Interviewer: What is the target?

Designer: A Methylobacterium HicA family toxin from a type II toxin-antitoxin system, possibly just one domain of it.

Interviewer: The target sequence is: MAAVTPAAAIDRARALLVAEGFVEVGQGTRGESFYFSLPGAEGQLRVANHPRTPRQRLKHPEVVASLVVAEPLSEAALRGRLSATLRDFRARRGQPTMAIKPPRQL

The starting antibody Fv is: VH: EVQLVQSGPEVKKPGASIKVSCRASGYSVTIQQVTWVRQAPGQGLEWMGWIGGFLGLTNSAQKFQGRVTMTTDTSTSTAYMEVRSLRSDDTAVYYCARLGYGSPDSDASDYWGQGTLVTVSS VL: DIVMTQSPLSLPVTLGQPASISCRSSRGVVDSNGITFLNWFQQRPGQSPRRLIHNASYRDSGVPDRFSGSGSRTDFTLKISRVEAEDVGVYYCMQYFNSPYTFGQGTKVEIK

Here is the predicted structure of the unmutated complex.
């Protein structure tokens, strides 16, 4: 399976998230990061081509899971990474008293 | 053009189960989130739940907790919704739908099945 | 659960005249990004529902421009600028901000 650019992989991830039932609720100013909510659930999931800085993580604690695509990926690799990100998102919804974990890094 | 075709009407006794199918056909074969909504005779719409098109995550109304199972078969582009321990007040038309909860600014279309009448009576 | 209350429940209208349907939610259905999780559906007699408006004010593809949605936070309105015979049916608002998603009771639109 041929790898696609990070931008193409991110567009594919956005479509898969919508297919799962997420709603895109925000974008970064340069169109390189995308934020999703799952109606009825707390927290947001981020998809981007770069990791957040520590300052950005502190400023936006509502982001509880992040998929970062900084290099070309095949469809299979993308699906695997997105699946793992979704499991992280689900796990954090039920954790009492825990601090919001940093976004997932590549 | 996308079409959702549901299984035919059924008559069931209290305590039985029903499994309603919802097959997507047309140009796009990619399975999407499927929402299940029911409507008792002469009544309004009631959301039952949805099943995601990527991982099959589910979300359902708490009143159906333990009685409703939603599944998908990606090889046939078919979603299923099963209601167990049927009661007479489960008599309704059951709809499947693809509602498309994309971004607010995007063009959006929904698609609905034709409905499946399930009658629960002694 | 978020309760959605529609008014009126029965709306007799005259062809060519405007119609207005109100929907009120028991709590806000807007997230921190300003996204409103409210849809409007139409169900013509004997047919499956059809979404007319998503996110309070955005018309779905193929929906005539005589339909418009407006409102904020908890108070929402669906307007039909000139009622046509094909607009007969029951109209529902629905919130999908919190699970379970909930519909209003429905507003039956009929021609006088």
């Amino acid at each position: 399976m041929a790898a696609v650019t990070p931008a193409a992989a991110i567009d594919r991830a956005r479509a898969l998230l919508v297919a799962e039932g997420f709603v895109e609720v925000g974008q970064g100013t340069r169109g390189e990061s995308f934020y999703f909510s799952l109606p009825g659930a707390e927290g947001q999931l981020r998809v981007a081509n770069h990791p957040r800085t520590p300052r950005q993580r502190l400023k936006h604690p509502e982001v509880v899971a992040s998929l970062v695509v900084a290099e070309p990926l095949s469809e299979a690799a993308l699906r695997g990474r997105l699946s793992a990100t979704l499991r992280d998102f689900r796990a954090r919804r039920g954790q009492p008293t825990m601090a919001i974990k940093p976004p997932r890094q590549l | 053009e996308v079409q959702l075709v549901q299984s035919g009407p059924e008559v069931k006794k209290p305590g039985a189960s029903i499994k309603v199918s919802c097959r997507a056909s047309g140009y796009s074969v990619t399975i999407q989130q499927v929402t299940w909504v029911r409507q008792a005779p002469g009544q309004g719409l009631e959301w039952m739940g949805w099943i995601g098109g990527f991982l099959g995550l589910t979300n359902s109304a708490q009143k159906f907790q333990g009685r409703v199972t939603m599944t998908t078969d990606t090889s046939t582009s078919t979603a299923y919704m099963e209601v167990r321990s049927l009661r007479s007040d489960d008599t309704a038309v059951y709809y499947c739908a693809r509602l498309g909860y994309g971004s607010p600014d995007s063009d959006a279309s929904d698609y609905w099945g034709q409905g499946t009448l399930v009658t629960v009576s002694s | 659960d978020i309760v959605m209350t529609q008014s009126p429940l029965s709306l007799p209208v005259t062809l060519g005249q405007p119609a207005s349907i109100s929907c009120r939610s028991s709590r806000g259905v807007v997230d921190s990004n300003g996204i409103t999780f409210l849809n409007w559906f139409q169900q013509r007699p004997g047919q499956s529902p059809r979404r007319l408006i998503h996110n309070a004010s955005y018309r779905d593809s193929g929906v005539p421009d005589r339909f418009s949605g407006s409102g904020s936070r908890t108070d929402f309105t669906l307007k039909i600028s000139r009622v046509e015979a094909e607009d007969v049916g029951v109209y529902y608002c629905m919130q999908y901000f919190n699970s379970p998603y909930t519909f209003g009771q429905g507003t039956k639109v009929e021609i006088k």

Where is the site?

Designer: It spans the target's helix around Ala19 and Glu20, the strand from Val23 to Val25, the loop around Pro39 and Gly40, and a helical stretch from Arg79 to Arg90. I call antibody residues heavy or light, numbered sequentially along each chain; the others are the target's. All structures and binding effects here are computed, not measured, and could be mistaken.

Interviewer: Should I expect light Asn98Gly to boost binding?

Designer: Yes, a boost is likely. This CDR-L3 position only grazes Gly40 either way, but heavy Gln33 gains a hydrogen bond to Glu20's backbone and packs against Gly21. Glycine's flexibility may help the antibody settle. This mutant becomes the running best.

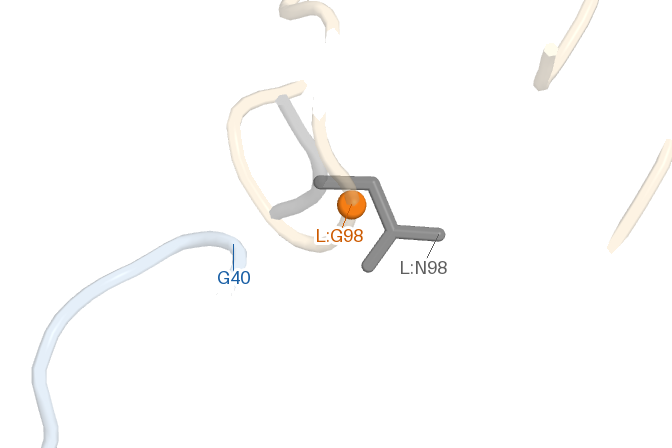
Light Asn98Gly near target Gly40, with the old side chain gray, the new orange and target residues blue. Here and below, any dashes link polar atoms that lie close in one sampled model; the text follows the consensus of the predictions, so the two can differ.

Interviewer: I need a binder at least as good as the running best. Does heavy Phe54Tyr clear that bar?

Designer: No, it is predicted to fall far short. In CDR-H2, the phenylalanine lies against Leu16, Glu20, Arg79, Leu82 and Leu86. Tyrosine loses Leu86, the pose shifts, and heavy Gln33 and Gly53 lose hydrogen bonds to Glu20. The added hydroxyl probably fits poorly in this leucine-rich patch.

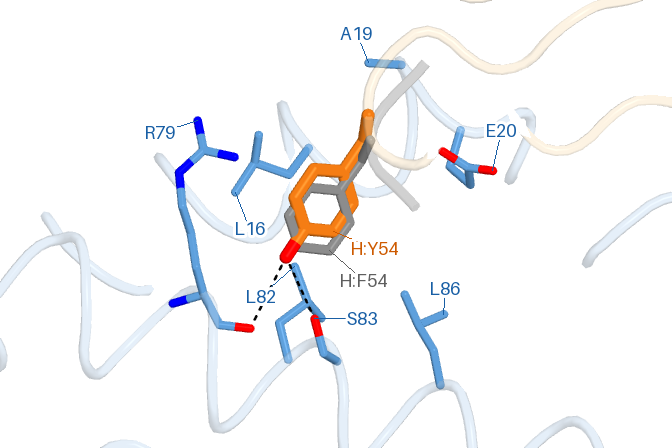
Heavy Phe54Tyr with target Leu16, Glu20, Arg79, Leu82 and Leu86.

Interviewer: Suppose heavy Pro104Val were introduced. What would happen to binding?

Designer: Probably little change. The CDR-H3 proline brushes Glu24, and valine, despite a shifted pose, merely brushes Val23 too. The proline stays.

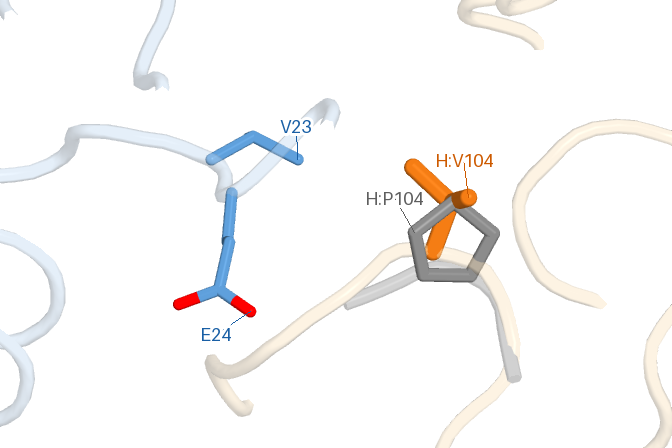
Heavy Pro104Val beside target Val23 and Glu24.

Interviewer: Briefly, how does heavy Gly52Glu change binding?

Designer: It erodes predicted binding severely, leaving no reliable pose. This CDR-H2 glycine sits just off Ala19 and Glu20, where a side chain probably lacks room. Facing another glutamate may add repulsion.

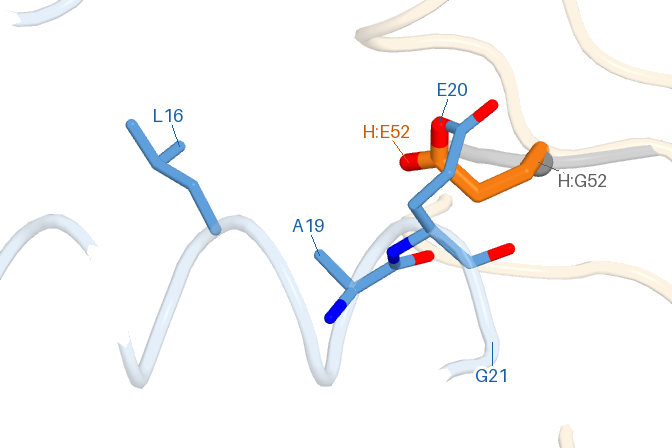
Heavy Gly52Glu laid onto the earlier pose, with target Ala19 and Glu20.

Interviewer: Does heavy Phe54Ile + light Gly98Ser impair binding?

Designer: Yes, badly, in the prediction, and no trustworthy pose emerges. The mutant removes both the ring between the target's helices and the helpful glycine near Gly40, so I can't apportion blame.

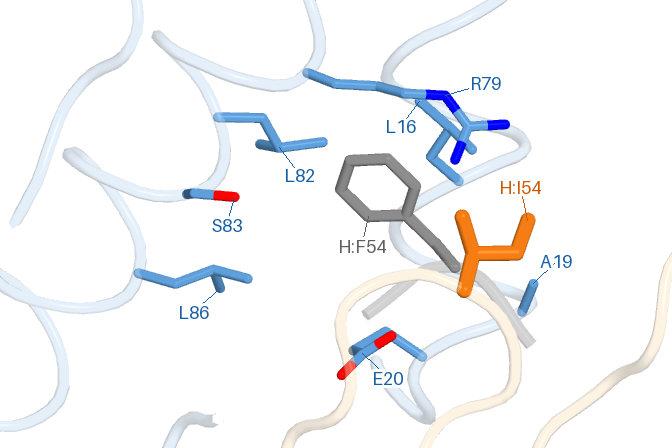
Heavy Phe54Ile with target Leu16, Glu20, Leu82 and Leu86.

Interviewer: Should I expect heavy Gln33Tyr to boost binding?

Designer: No, expect a steep decline, with no dependable pose. This CDR-H1 glutamine bonds backbone to backbone with Ala19, hydrogen-bonds to Glu20's backbone and rests on Gly21. A rigid ring may be too bulky there.

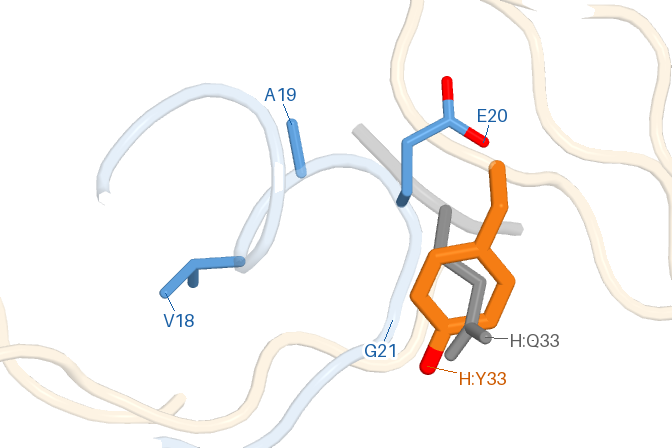
Heavy Gln33Tyr near target Ala19, Glu20 and Gly21.

Interviewer: Does heavy Phe54Val + heavy Pro104Lys at least match the running best?

Designer: No, its predicted binding is far weaker. Valine packs only against Leu16, lysine finds no stable contact, and heavy Gly53 loses its bond to Glu20 as the pose moves. Valine seems too short to span both helices, though lysine may contribute.

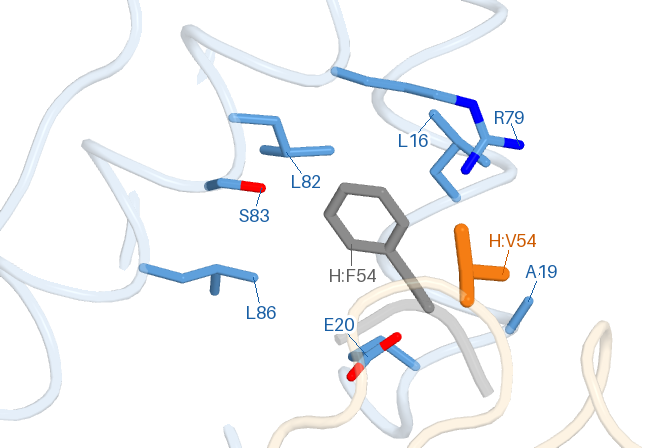
Heavy Phe54Val with target Leu16, Arg79, Leu82 and Leu86.

Interviewer: What would happen with heavy Gln32Leu?

Designer: Binding would probably weaken. Both side chains lean on Ala19, but neighboring heavy Gln33 loses its hydrogen bond to Glu20's backbone. A polar residue may suit this CDR-H1 position better.

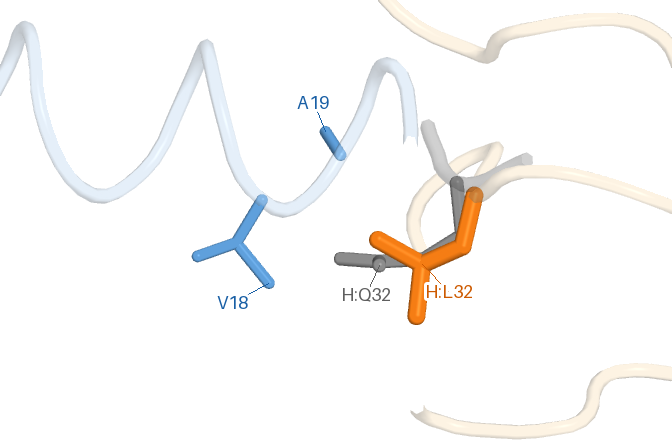
Heavy Gln32Leu beside target Val18 and Ala19.

Interviewer: What does heavy Phe54Tyr + heavy Gly56Arg do to binding?

Designer: It is predicted to erode it sharply, with no credible pose. The glycine's backbone normally bonds to Glu20. Tyrosine alone already does poorly, so I can say only that arginine doesn't rescue it.

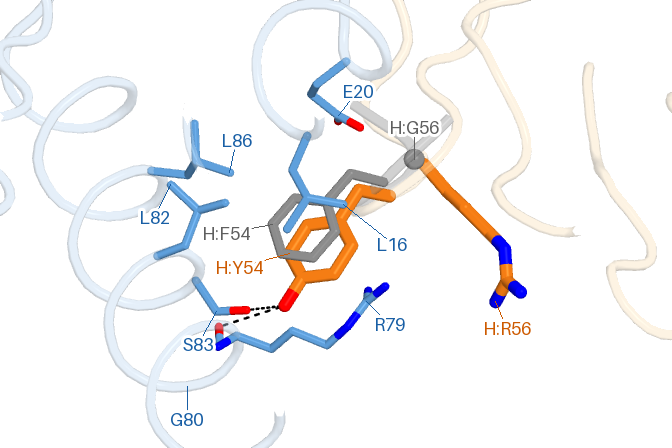
Heavy Phe54Tyr + heavy Gly56Arg with target Glu20, Arg79, Ser83 and Leu86.

Interviewer: Does heavy Gly53Ile + heavy Phe54Tyr impair binding?

Designer: Yes, the modelled impairment is large. Isoleucine loses the glycine's backbone bonds to Ala19 and Glu20, and in the shifted pose tyrosine no longer packs against Arg79, Leu82 or Leu86. Isoleucine's own share is unclear.

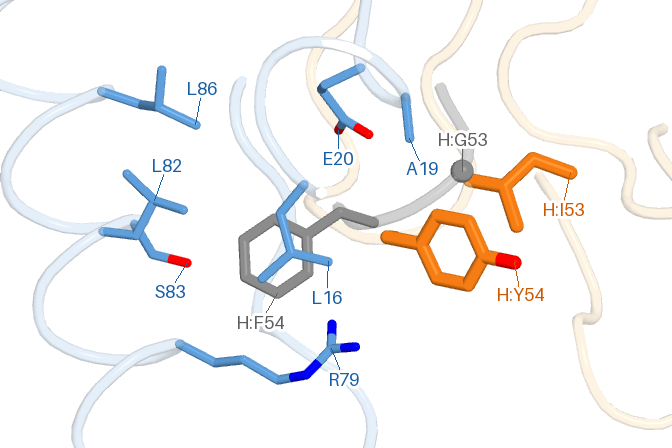
Heavy Gly53Ile + heavy Phe54Tyr with target Ala19, Glu20, Leu82 and Leu86.

Interviewer: Should I expect a boost from light Ser99Asn?

Designer: No, expect no real change. Asparagine sits more snugly against Gly40 than the CDR-L3 serine does, but that apparently adds little. The serine stays.

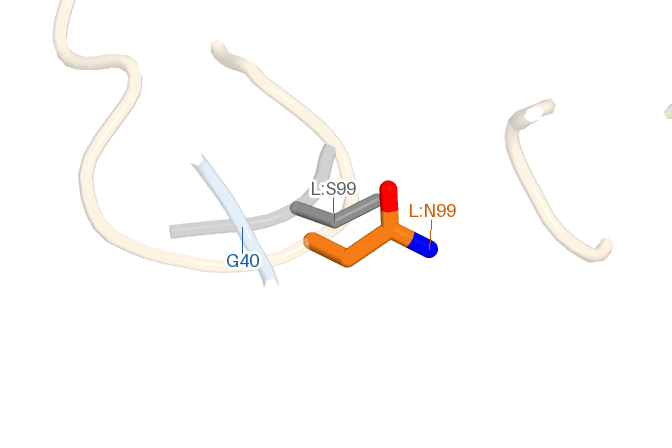
Light Ser99Asn beside target Gly40.

Interviewer: Is heavy Gln32His + light Tyr101Leu at least as good as the running best?

Designer: Yes, and it is predicted to surpass it. Histidine touches Ala19 more lightly, while leucine gives up the CDR-L3 tyrosine's packing and hydrogen bond at Pro39. The pose shifts: heavy Trp50 meets Pro39, light Phe37 moves to Ser37, and light Ser99 bonds backbone to backbone with Gly40, though heavy Gln33 and Gly56 lose bonds to Glu20. Better seating against the target's loop may explain it, but neither replacement can take sole credit. Both carry forward.

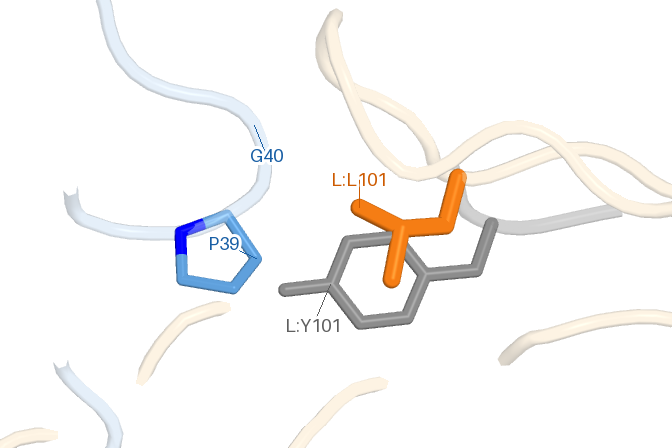
Light Tyr101Leu beside target Pro39 and Gly40.

Interviewer: Suppose heavy Gly52Trp were introduced. What then?

Designer: Binding would probably weaken drastically, and no convincing pose remains. Like glutamate, tryptophan likely crowds the gap beside Ala19 and Glu20, which points to size more than charge.

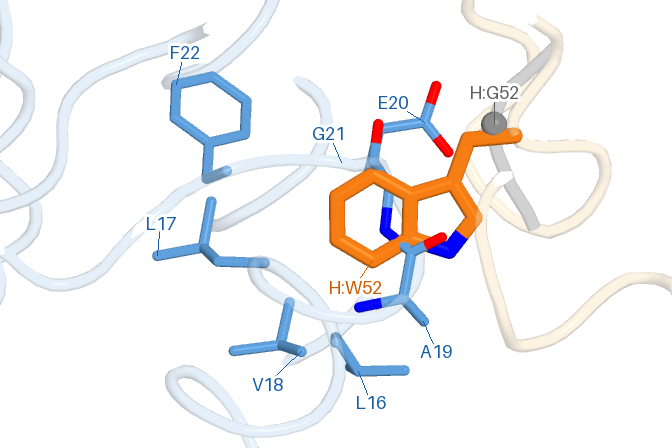
Heavy Gly52Trp laid onto the earlier pose, with target Ala19, Glu20 and Gly21.

Interviewer: How does light Ile35Tyr change binding?

Designer: It boosts predicted binding. The CDR-L1 isoleucine reaches only Val25, whereas tyrosine covers Val23 too, suggesting that a broad ring suits this hydrophobic strand. Light Phe37 also meets Val25, light Ser32 hydrogen-bonds to Glu62, and heavy Gly56 regains Glu20. This is now the running best.

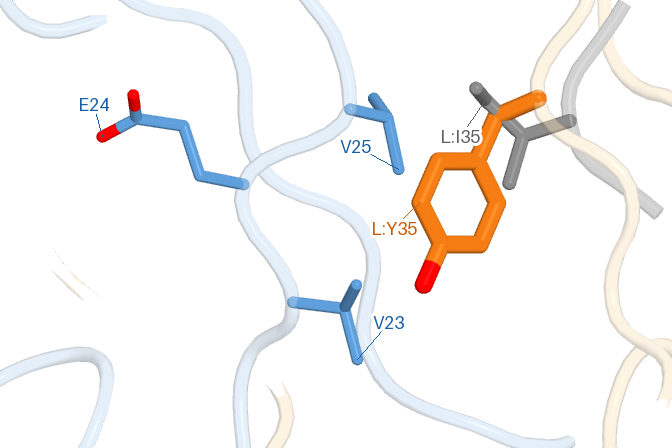
Light Ile35Tyr with target Val23, Glu24 and Val25.

Interviewer: Does light Phe97Pro impair binding?

Designer: Yes, binding is expected to suffer. Both residues just skim Gly40 and Ala41, so the contacts don't explain it. Proline might distort CDR-L3.

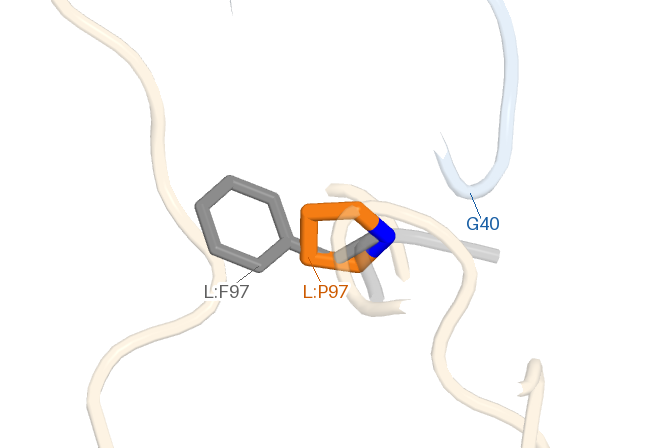
Light Phe97Pro near target Gly40.

Interviewer: Should I expect heavy Gly53Lys to boost binding?

Designer: No, expect about the same. Lysine keeps the backbone bond to Glu20 but loses the one to Ala19. In the shifted pose, heavy Phe54 leaves Leu16, Arg79 and Leu82, while heavy Asn59 bonds to Pro39's backbone and CDR-H3 reaches Asp11 and Ala15. These changes may cancel out. The glycine stays.

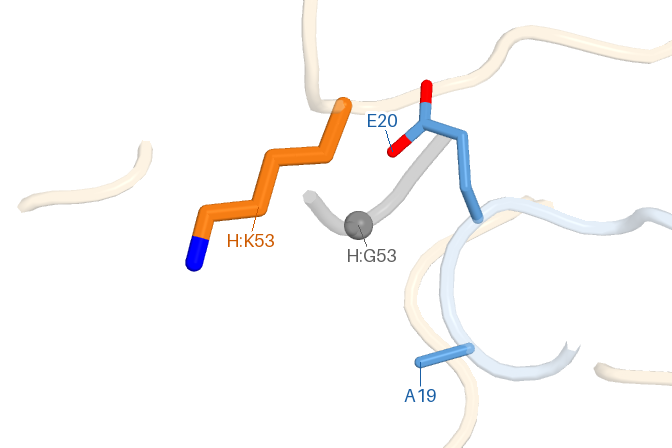
Heavy Gly53Lys beside target Ala19 and Glu20.

Interviewer: Does heavy Gly52Pro + light Ser99Thr hold up against the running best?

Designer: No, it is predicted to fall short. Threonine hydrogen-bonds to Gly40's backbone, but proline only grazes Glu20, heavy Gly53 loses its bond to Ala19, and heavy Phe54 leaves Leu16 and Arg79. I suspect proline reshapes CDR-H2, though this mutant doesn't isolate it.

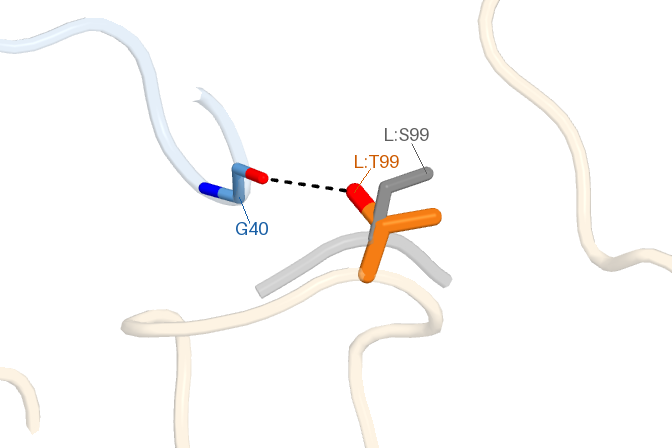
Light Ser99Thr beside target Gly40.

Interviewer: What would heavy Ile31Tyr do to binding?

Designer: Probably very little. Either side chain has only a glancing contact with Ala19, so the ring seems to add nothing at this edge of CDR-H1. The isoleucine stays.

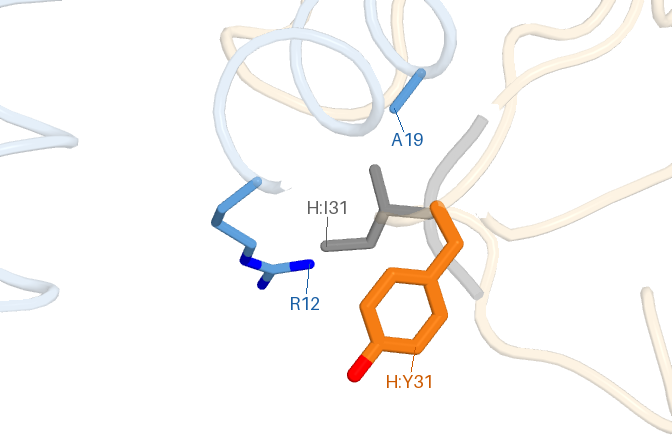
Heavy Ile31Tyr near target Arg12 and Ala19.

Interviewer: Which design is best overall?

Designer: The one carrying heavy Gln32His + light Ile35Tyr + light Asn98Gly + light Tyr101Leu. Its modelled interface is confident, and it is predicted to bind far better than the start.

Its sequence is: VH: EVQLVQSGPEVKKPGASIKVSCRASGYSVTIHQVTWVRQAPGQGLEWMGWIGGFLGLTNSAQKFQGRVTMTTDTSTSTAYMEVRSLRSDDTAVYYCARLGYGSPDSDASDYWGQGTLVTVSS VL: DIVMTQSPLSLPVTLGQPASISCRSSRGVVDSNGYTFLNWFQQRPGQSPRRLIHNASYRDSGVPDRFSGSGSRTDFTLKISRVEAEDVGVYYCMQYFGSPLTFGQGTKVEIK

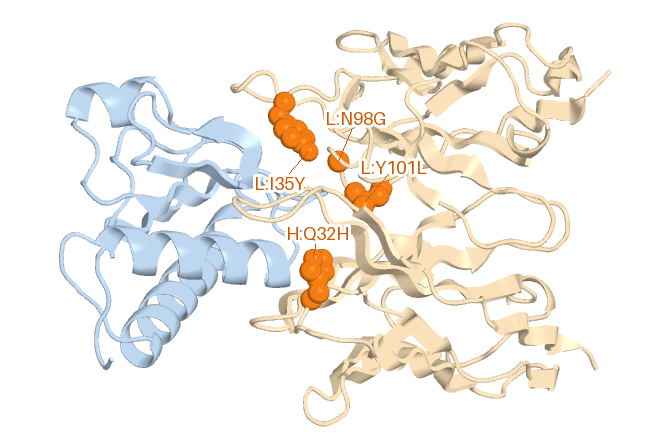
The final complex, with the target pale blue, the antibody pale orange and side chains differing from the start as orange spheres.

Interviewer: So what does this target want from a binder?

Designer: The predictions favor a CDR-H2 whose backbone, from heavy Gly53 to Leu57, hydrogen-bonds to Glu20, with glycine at heavy 52 and phenylalanine at heavy 54 reaching Leu16, Leu82 and Leu86. They favor keeping heavy Gln33 against Ala19 through Gly21, and placing an aromatic tyrosine at light 35 over Val23 and Val25. Near Pro39 and Gly40 they prefer glycine at light 98, and leucine at light 101 when paired with histidine at heavy 32.

They argue against bulk at heavy 52, tyrosine at heavy 33 or 54, leucine at heavy 32 and proline at light 97. Smaller branched residues at heavy 54 also fare poorly, though only paired mutants show it. Modest changes at the fringe, such as heavy 31, heavy 104 or light 99, offer little predicted gain.